A lone cysteine, set in a helix among leucines and glutamates, marks the binding site on this ParB-like partition protein from Clostridia. The binder facing it is a 63-residue minibinder with two helices.

Target sequence: MKPQRGLGRGLNALLSDEALNITAEGEATIKIVDINDIEPNFGQPRKKFSEEELQELSQSILEYGVIQPLIVREKNNKYEIVAGERRYRAARLAGLTELPIIIKLFSDQQTLEVALIENIQREDLNPMELACAYSLLMEHFDLTQEQVADKVGKSRTAVTNIMRLLKLTPYVQEKLREDAISYGHARAILAVKDIKLQKQLTDLVIEKQLSVREIEKYIQNLSSIKDKKKKDKEKELYNPFYREIQEDLQRVLGTRVAISKGAKKGKIEIEYYSDEELSRIIQIINANK

Starting binder sequence: SAAEFEREIIAQMSAFMDHVKNNDPDSPDAQEEFRRMFRQFLYLQWRRFLARRAEAEARRRRQ

Computed backbone of the complex, before any changes:
Amino acid sequence: MKPQRGLGRGLNALLSDEALNITAEGEATIKIVDINDIEPNFGQPRKKFSEEELQELSQSILEYGVIQPLIVREKNNKYEIVAGERRYRAARLAGLTELPIIIKLFSDQQTLEVALIENIQREDLNPMELACAYSLLMEHFDLTQEQVADKVGKSRTAVTNIMRLLKLTPYVQEKLREDAISYGHARAILAVKDIKLQKQLTDLVIEKQLSVREIEKYIQNLSSIKDKKKKDKEKELYNPFYREIQEDLQRVLGTRVAISKGAKKGKIEIEYYSDEELSRIIQIINANK
Amino acid sequence: SAAEFEREIIAQMSAFMDHVKNNDPDSPDAQEEFRRMFRQFLYLQWRRFLARRAEAEARRRRQ
Repeated sequence: MKPQRGLGRGLNALLSDEALNITAEGEATIKIVDINDIEPNFGQPRKKFSEEELQELSQSILEYGVIQPLIVREKNNKYEIVAGERRYRAARLAGLTELPIIIKLFSDQQTLEVALIENIQREDLNPMELACAYSLLMEHFDLTQEQVADKVGKSRTAVTNIMRLLKLTPYVQEKLREDAISYGHARAILAVKDIKLQKQLTDLVIEKQLSVREIEKYIQNLSSIKDKKKKDKEKELYNPFYREIQEDLQRVLGTRVAISKGAKKGKIEIEYYSDEELSRIIQIINANK
Repeated sequence: SAAEFEREIIAQMSAFMDHVKNNDPDSPDAQEEFRRMFRQFLYLQWRRFLARRAEAEARRRRQ
């Protein structure tokens, strides 16, 4: 194995080639700046800072430093805080003169996008809320499904599958939004094209408290019933053929033969009542080799 | 209507941006308000999708 990267662990090594990649994405250039170059949010002040919480944070900063950089944007040759005002105030209380920052080049739209993505990742959203969040990102921020997936740390397939929930009837979407059914239930119901049946299946899940596996089985059985009706019509068409084949084999082999057909395979059963009879049957089968 | 929900979404975007600009996002009180506004935002988006769908279906029936 190649040597560890002991050399170049400093900020300079992180900033050379990786900074070019980070700058291309518009994020995460870490800088150490004078605390007096950082301005707090000049909107309405926080209604209240807990002095005890601020003092505790100040003590942590004295012991360990500011580990997480402030998130700022450039404004009027200074840095306006986007996130981390508590850390800024605690650091100032602790007497620090320099702070690590991450400069993000944000428009107001990009600030909203970042805030939305953060809340998508932090919240326990139900699947309908998640579908709406992804759709919001795509429509108002011109992101593709792949870009949404990248930003929220999911596969493109996961995003696509969540967004398919928007194709459910409004009734089913409401029940999913209420957590009356799960994502797994909703995915199973998506396979059903009949609008009236979607509602009936949803009501069944809720009334009987069915598991995902149980509703999947129920839907599969409904498909089987349709396929069975088709197979029964095909079996009626083929019943003379199977009976004729069975009778022909019985005539040739001189014993009882039963033909049965399952969903995946068929069976030909030949009854024999002695080893001598088995030998005779095998001899007949092999006669045309 | 879909247009009414769209106008409300835009108004909520403006209110959400004002809240972000005027509050410390690391504050527990601000975080709780962000969550409430965020869920309202998603609810309005959901209602807009349903309204757009209903309007599109009505348009097809007229043909």

All structures and outcomes here are model predictions, and experiments might show something different. Each candidate edits the reference, meaning the best design so far, which at first is the starting binder.

## Candidate 1

Q: What follows from F to M at position 16 together with M to L at position 17, in the binder's first helix?

A: The modelled interaction gets stronger, and both edits enter the reference. F16 rests against target L112, whereas M16 only grazes L112 and L116. Position 17 keeps target D108 but exchanges L112 for T111. The binder shifts, and its M13 leaves target H140. These contacts do not clearly explain the gain, and neither edit can be credited alone.

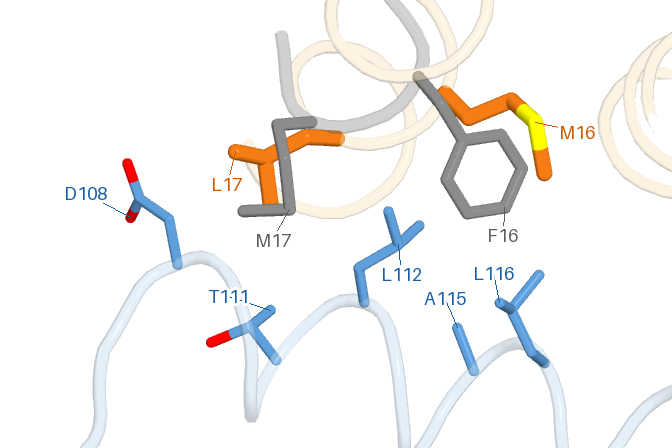
F to M at position 16 and M to L at position 17 near target D108, T111 and L112, with old side chains gray, new ones orange and target residues blue. Here and below, any dashes link polar atoms that lie close in one sampled model; only those that persist from model to model count as bonds in the text.

## Candidate 2

Q: In the second helix, how does W to Y at position 46 fare?

A: It is predicted to be beneficial and is carried forward. Tryptophan lies against target C132, Q173, E174 and R177, with a hydrogen bond to Q173. Tyrosine keeps R177, reaches M128 and hydrogen-bonds to E174, including its backbone. The binder also settles differently, bringing its M13 onto target H140 and F141 and its F38 onto E123, so the gain may not be purely local.

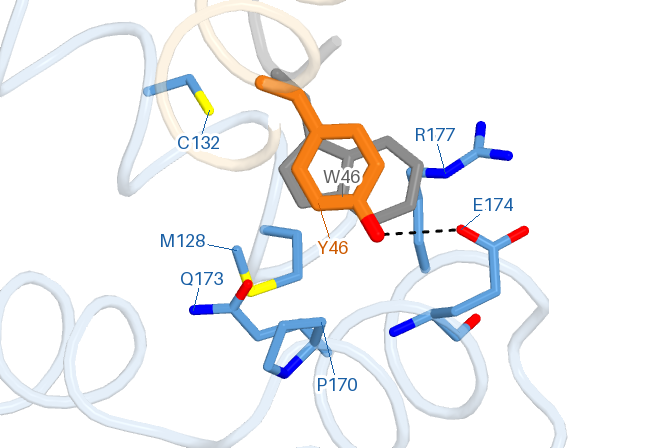
W to Y at position 46, with target M128, C132, Q173, E174 and R177.

## Candidate 3

Q: What about D to A at position 24, in the loop between the binder's helices?

A: The prediction is strongly deleterious, so the reference stands. D24 has no lasting contact with the target, yet the alanine variant cannot be placed reliably. Contacts offer no explanation, though aspartate often stabilizes turns and may help arrange the two helices.

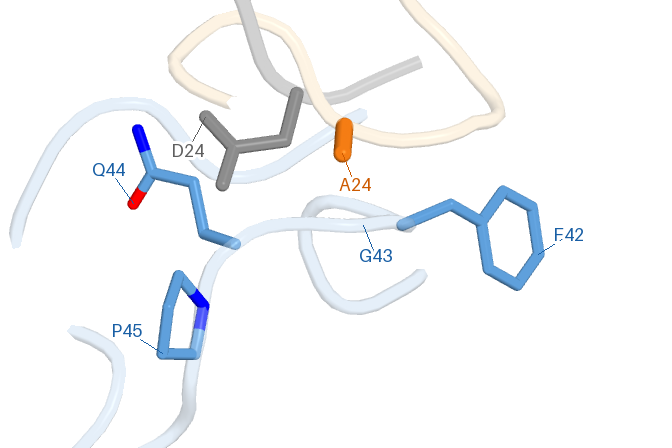
D to A at position 24, overlaid on the reference pose near target F42, G43, Q44 and P45.

## Candidate 4

Q: Where does Q to Y at position 45, in the second helix, lead?

A: The edit is predicted to be neutral and is not kept. Both side chains lie against target C132 and L136 and hydrogen-bond to S135 and E139, so tyrosine appears able to do glutamine's job. As the pose adjusts, binder F34 gains contact with target L116 while binder F38 and F41 lose some packing.

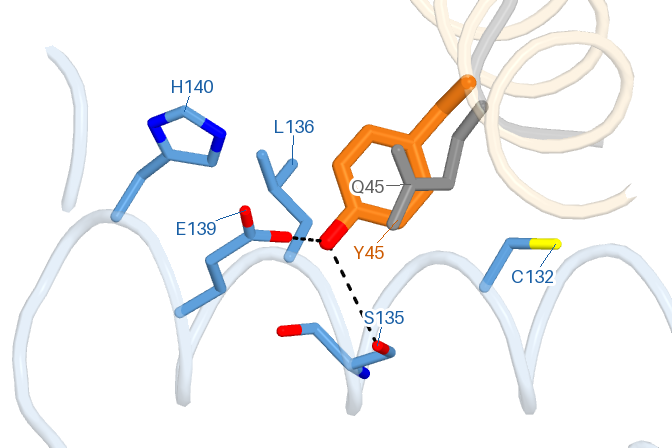
Q to Y at position 45, beside target C132, S135, L136 and E139.

## Candidate 5

Q: Suppose the second helix takes both Y to L at position 46 and R to F at position 48. What then?

A: The modelled interaction gets much weaker, and the pair is dropped. Leucine touches only target C132, giving up tyrosine's contacts with M128 and R177 and its hydrogen bonds to E174. Phenylalanine cannot replace the salt bridge from R48 to target E139 and finds no regular partner. The binder shifts, and either loss could contribute.

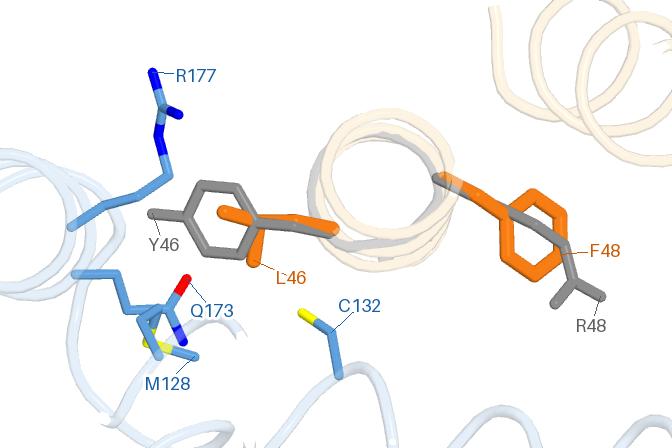
Y to L at position 46 and R to F at position 48, with the reference overlaid on the new pose near target M128, C132 and R177.

## Candidate 6

Q: How does the design respond to V to N at position 20, in the first helix?

A: This is predicted to be strongly deleterious, and valine stays. V20 sits against target T111, while the asparagine variant has no dependable bound position. A polar amide probably suits this small packing spot poorly.

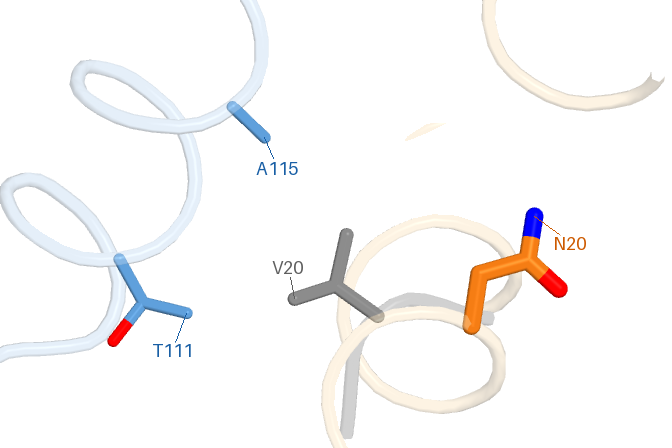
V to N at position 20, overlaid on the reference pose beside target T111 and A115.

## Candidate 7

Q: Near the end of that helix, what does N to R at position 22 do?

A: It makes the modelled interaction much weaker and is set aside. N22 has no regular target partner, and arginine merely brushes target K47. In the shifted pose, binder M13 loses target H140, F38 loses E123, and Q45 loses its hydrogen bond to S135. These distant losses may outweigh new contacts with target D124 and Q173.

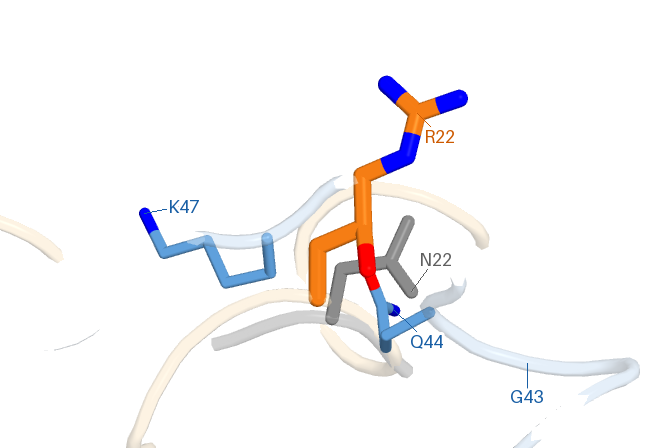
N to R at position 22, with the reference overlaid on the new pose near target G43, Q44 and K47.

## Candidate 8

Q: And one residue earlier, K to R at position 21?

A: The edit is predicted to be deleterious, so lysine remains. Both residues form a salt bridge with target D108, but elsewhere binder Q45 loses its hydrogen bond to target E139. The local contacts leave the decline unexplained, and conserving charge is evidently no guarantee.

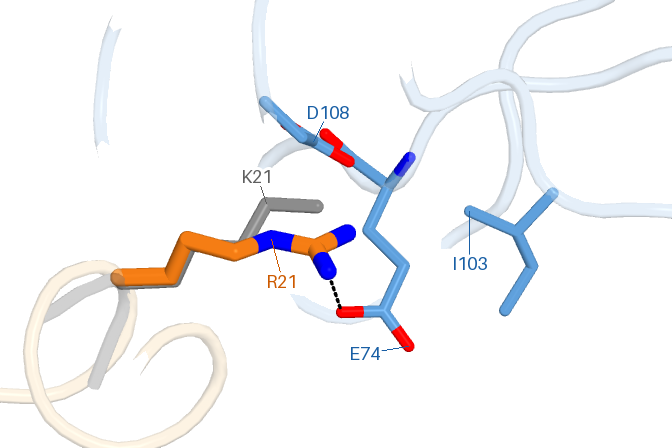
K to R at position 21, with the reference overlaid on the new pose near target E74, I103 and D108.

## Candidate 9

Q: What comes of pairing R to A at position 35 with L to F at position 42, both in the second helix?

A: A much weaker modelled interaction results, and neither edit is kept. In the reference, R35 forms a salt bridge with target E123, and L42 nestles among target L125, E129 and A133. The variant cannot be positioned with confidence. Alanine removes a charge and phenylalanine may crowd a snug site, but their effects cannot be separated.

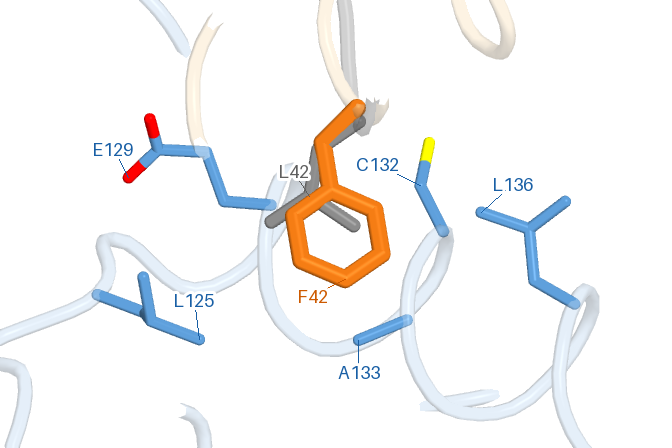
L to F at position 42, overlaid on the reference pose among target L125, E129 and A133.

## Candidate 10

Q: In the same helix, what comes of F to L at position 41 with F to L at position 49?

A: Together they are predicted to be beneficial, and this becomes the reference. Position 41 keeps target L136 but releases L116, while position 49 keeps target L166 but releases S135. Leucine may fit these hydrophobic spots more comfortably than a bulky ring, although the contacts alone do not show why, or which edit matters more.

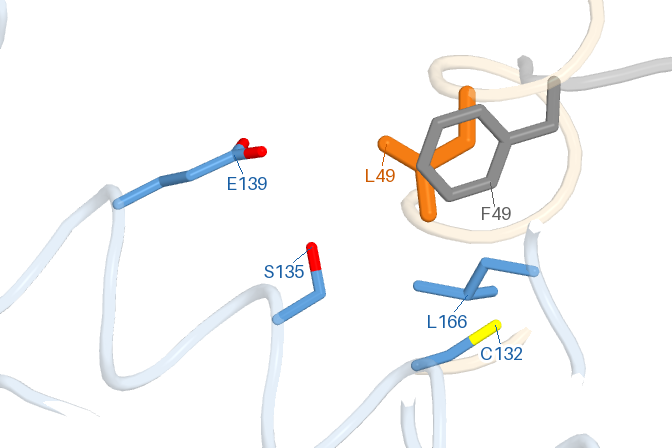
F to L at position 49, with target C132, S135, E139 and L166.

## Candidate 11

Q: Back in the first helix, what is the effect of M to K at position 16?

A: The modelled interaction gets far weaker, so methionine stays. M16 lightly touches target L112 and L116, whereas lysine meets target D17 in a different binding arrangement. A charge is probably unwelcome beside those leucines.

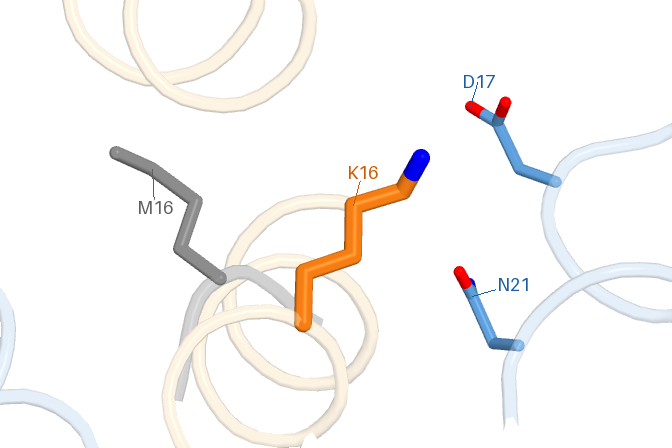
M to K at position 16, with the reference overlaid on the new pose near target D17 and N21.

## Candidate 12

Q: How does I to L at position 10, earlier in that helix, compare?

A: The prediction is neutral, and the reference is unchanged. Isoleucine makes no persistent target contact, and leucine only skims target H140. Binder R39 loses its packing against target E129, with little apparent cost. Position 10 seems peripheral enough to accept either isomer.

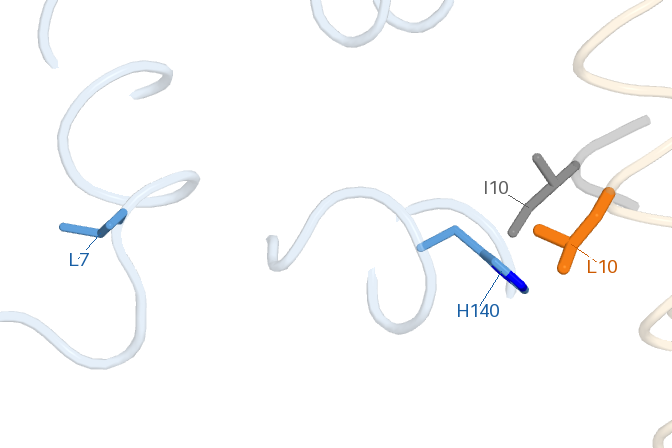
I to L at position 10, near target L7 and H140.

## Candidate 13

Q: What if the first helix carries M to I at position 16 and K to Y at position 21?

A: The modelled interaction stays about as strong, and the pair is not adopted. Isoleucine sits more firmly on target L112. Tyrosine replaces the salt bridge to target D108 with a hydrogen bond and lies against V82, D108 and T111, while the binder shifts. Added packing may offset the lost charge pair, though one edit could also mask the other.

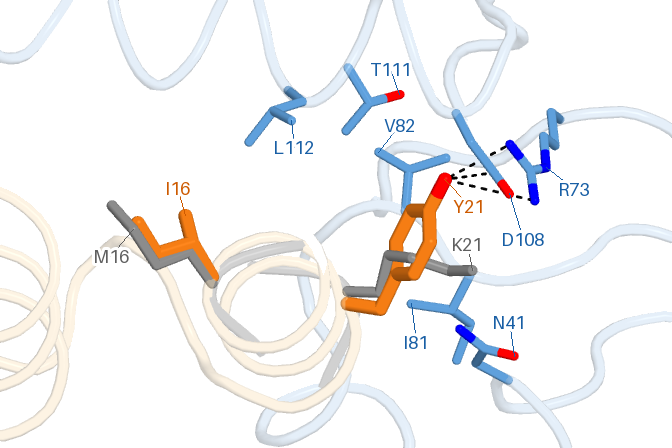
M to I at position 16 and K to Y at position 21, with the reference overlaid on the new pose near target V82, D108, T111 and L112.

## Candidate 14

Q: What happens with Y to W at position 46, which restores the starting residue in the second helix?

A: It is predicted to be neutral, and tyrosine is retained. Tryptophan keeps target C132 and R177, gives up M128, and hydrogen-bonds to Q173 instead of E174. Binder R39 gains a hydrogen bond to the backbone of target D124. Tyrosine's advantage in candidate 2 therefore seems to depend on context, since the reference now has leucines at 41 and 49.

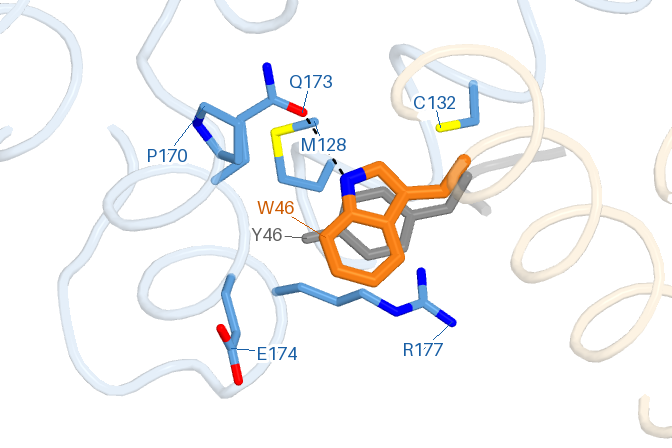
Y to W at position 46, among target M128, C132, Q173, E174 and R177.

## Candidate 15

Q: Earlier in the second helix, how does F to R at position 38 turn out?

A: Strongly deleterious is the prediction, and phenylalanine stays. Its ring lies among target L116, N119, I120 and L125, while the arginine variant finds no reliable placement. Burying a charge in this largely hydrophobic patch is the likely cost.

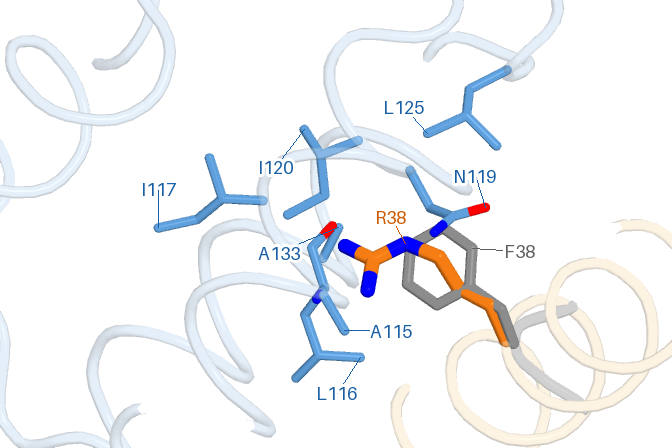
F to R at position 38, overlaid on the reference pose among target L116, N119, I120 and L125.

## Candidate 16

Q: What about F to Y at position 38 combined with R to L at position 48, in the same helix?

A: The pair is predicted to be neutral, leaving the reference in place. Tyrosine keeps target L116, N119 and I120, loses L125, and adds a hydrogen bond to the backbone of L116. Leucine gives up the salt bridge and scarcely reaches target E139. That bridge may be dispensable, or the new hydrogen bond may compensate.

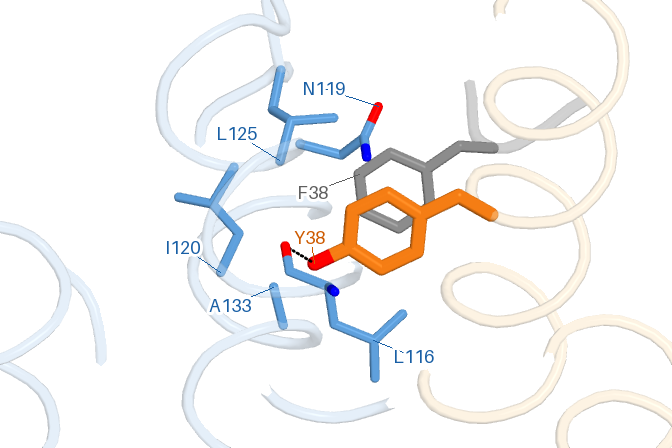
F to Y at position 38, with target L116, N119, I120 and L125.

## What the target wants

The best design overall is candidate 10, whose modelled interaction is far stronger than that of the start. It carries F to M at position 16, M to L at position 17, W to Y at position 46, and F to L at positions 41 and 49.

Its sequence: SAAEFEREIIAQMSAMLDHVKNNDPDSPDAQEEFRRMFRQLLYLQYRRLLARRAEAEARRRRQ

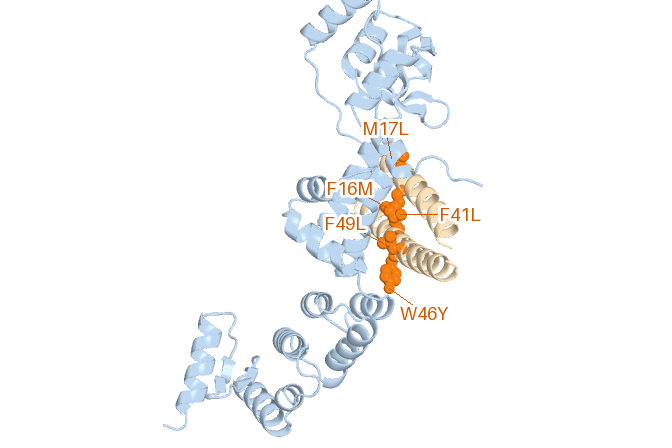
The whole final complex, with the target pale blue, the binder pale orange and side chains that differ from the start as orange spheres.

The predictions favor a hydrophobic binder face along the target's helices. At its center are an uncharged aromatic ring at binder position 38, against target L116 and I120, and leucine at 42, against L125 and A133. Leucines at 41 and 49, meeting target L136 and L166, are preferred as a pair to phenylalanines. In the first helix, nonpolar residues at 13, 16, 17 and 20 cover the region around target T111 and L112.

Around that face, the predictions favor polar partners. Binder position 46 suits a hydrogen-bonding ring, tyrosine or tryptophan, near target C132 and R177, and position 45 accepts glutamine or tyrosine toward S135 and E139. Binder K21 pairs with target D108, R39 with E129, and R48 and R52 with E139, while R53 hydrogen-bonds to the target backbone at L166 and L168.

The predictions disfavor positive charge at binder position 16 or 38, asparagine at 20 and arginine at 21. They also disfavor alanine at 35 with phenylalanine at 42, and leucine at 46 with phenylalanine at 48. They favor keeping binder N22 and D24, even though neither holds the target directly.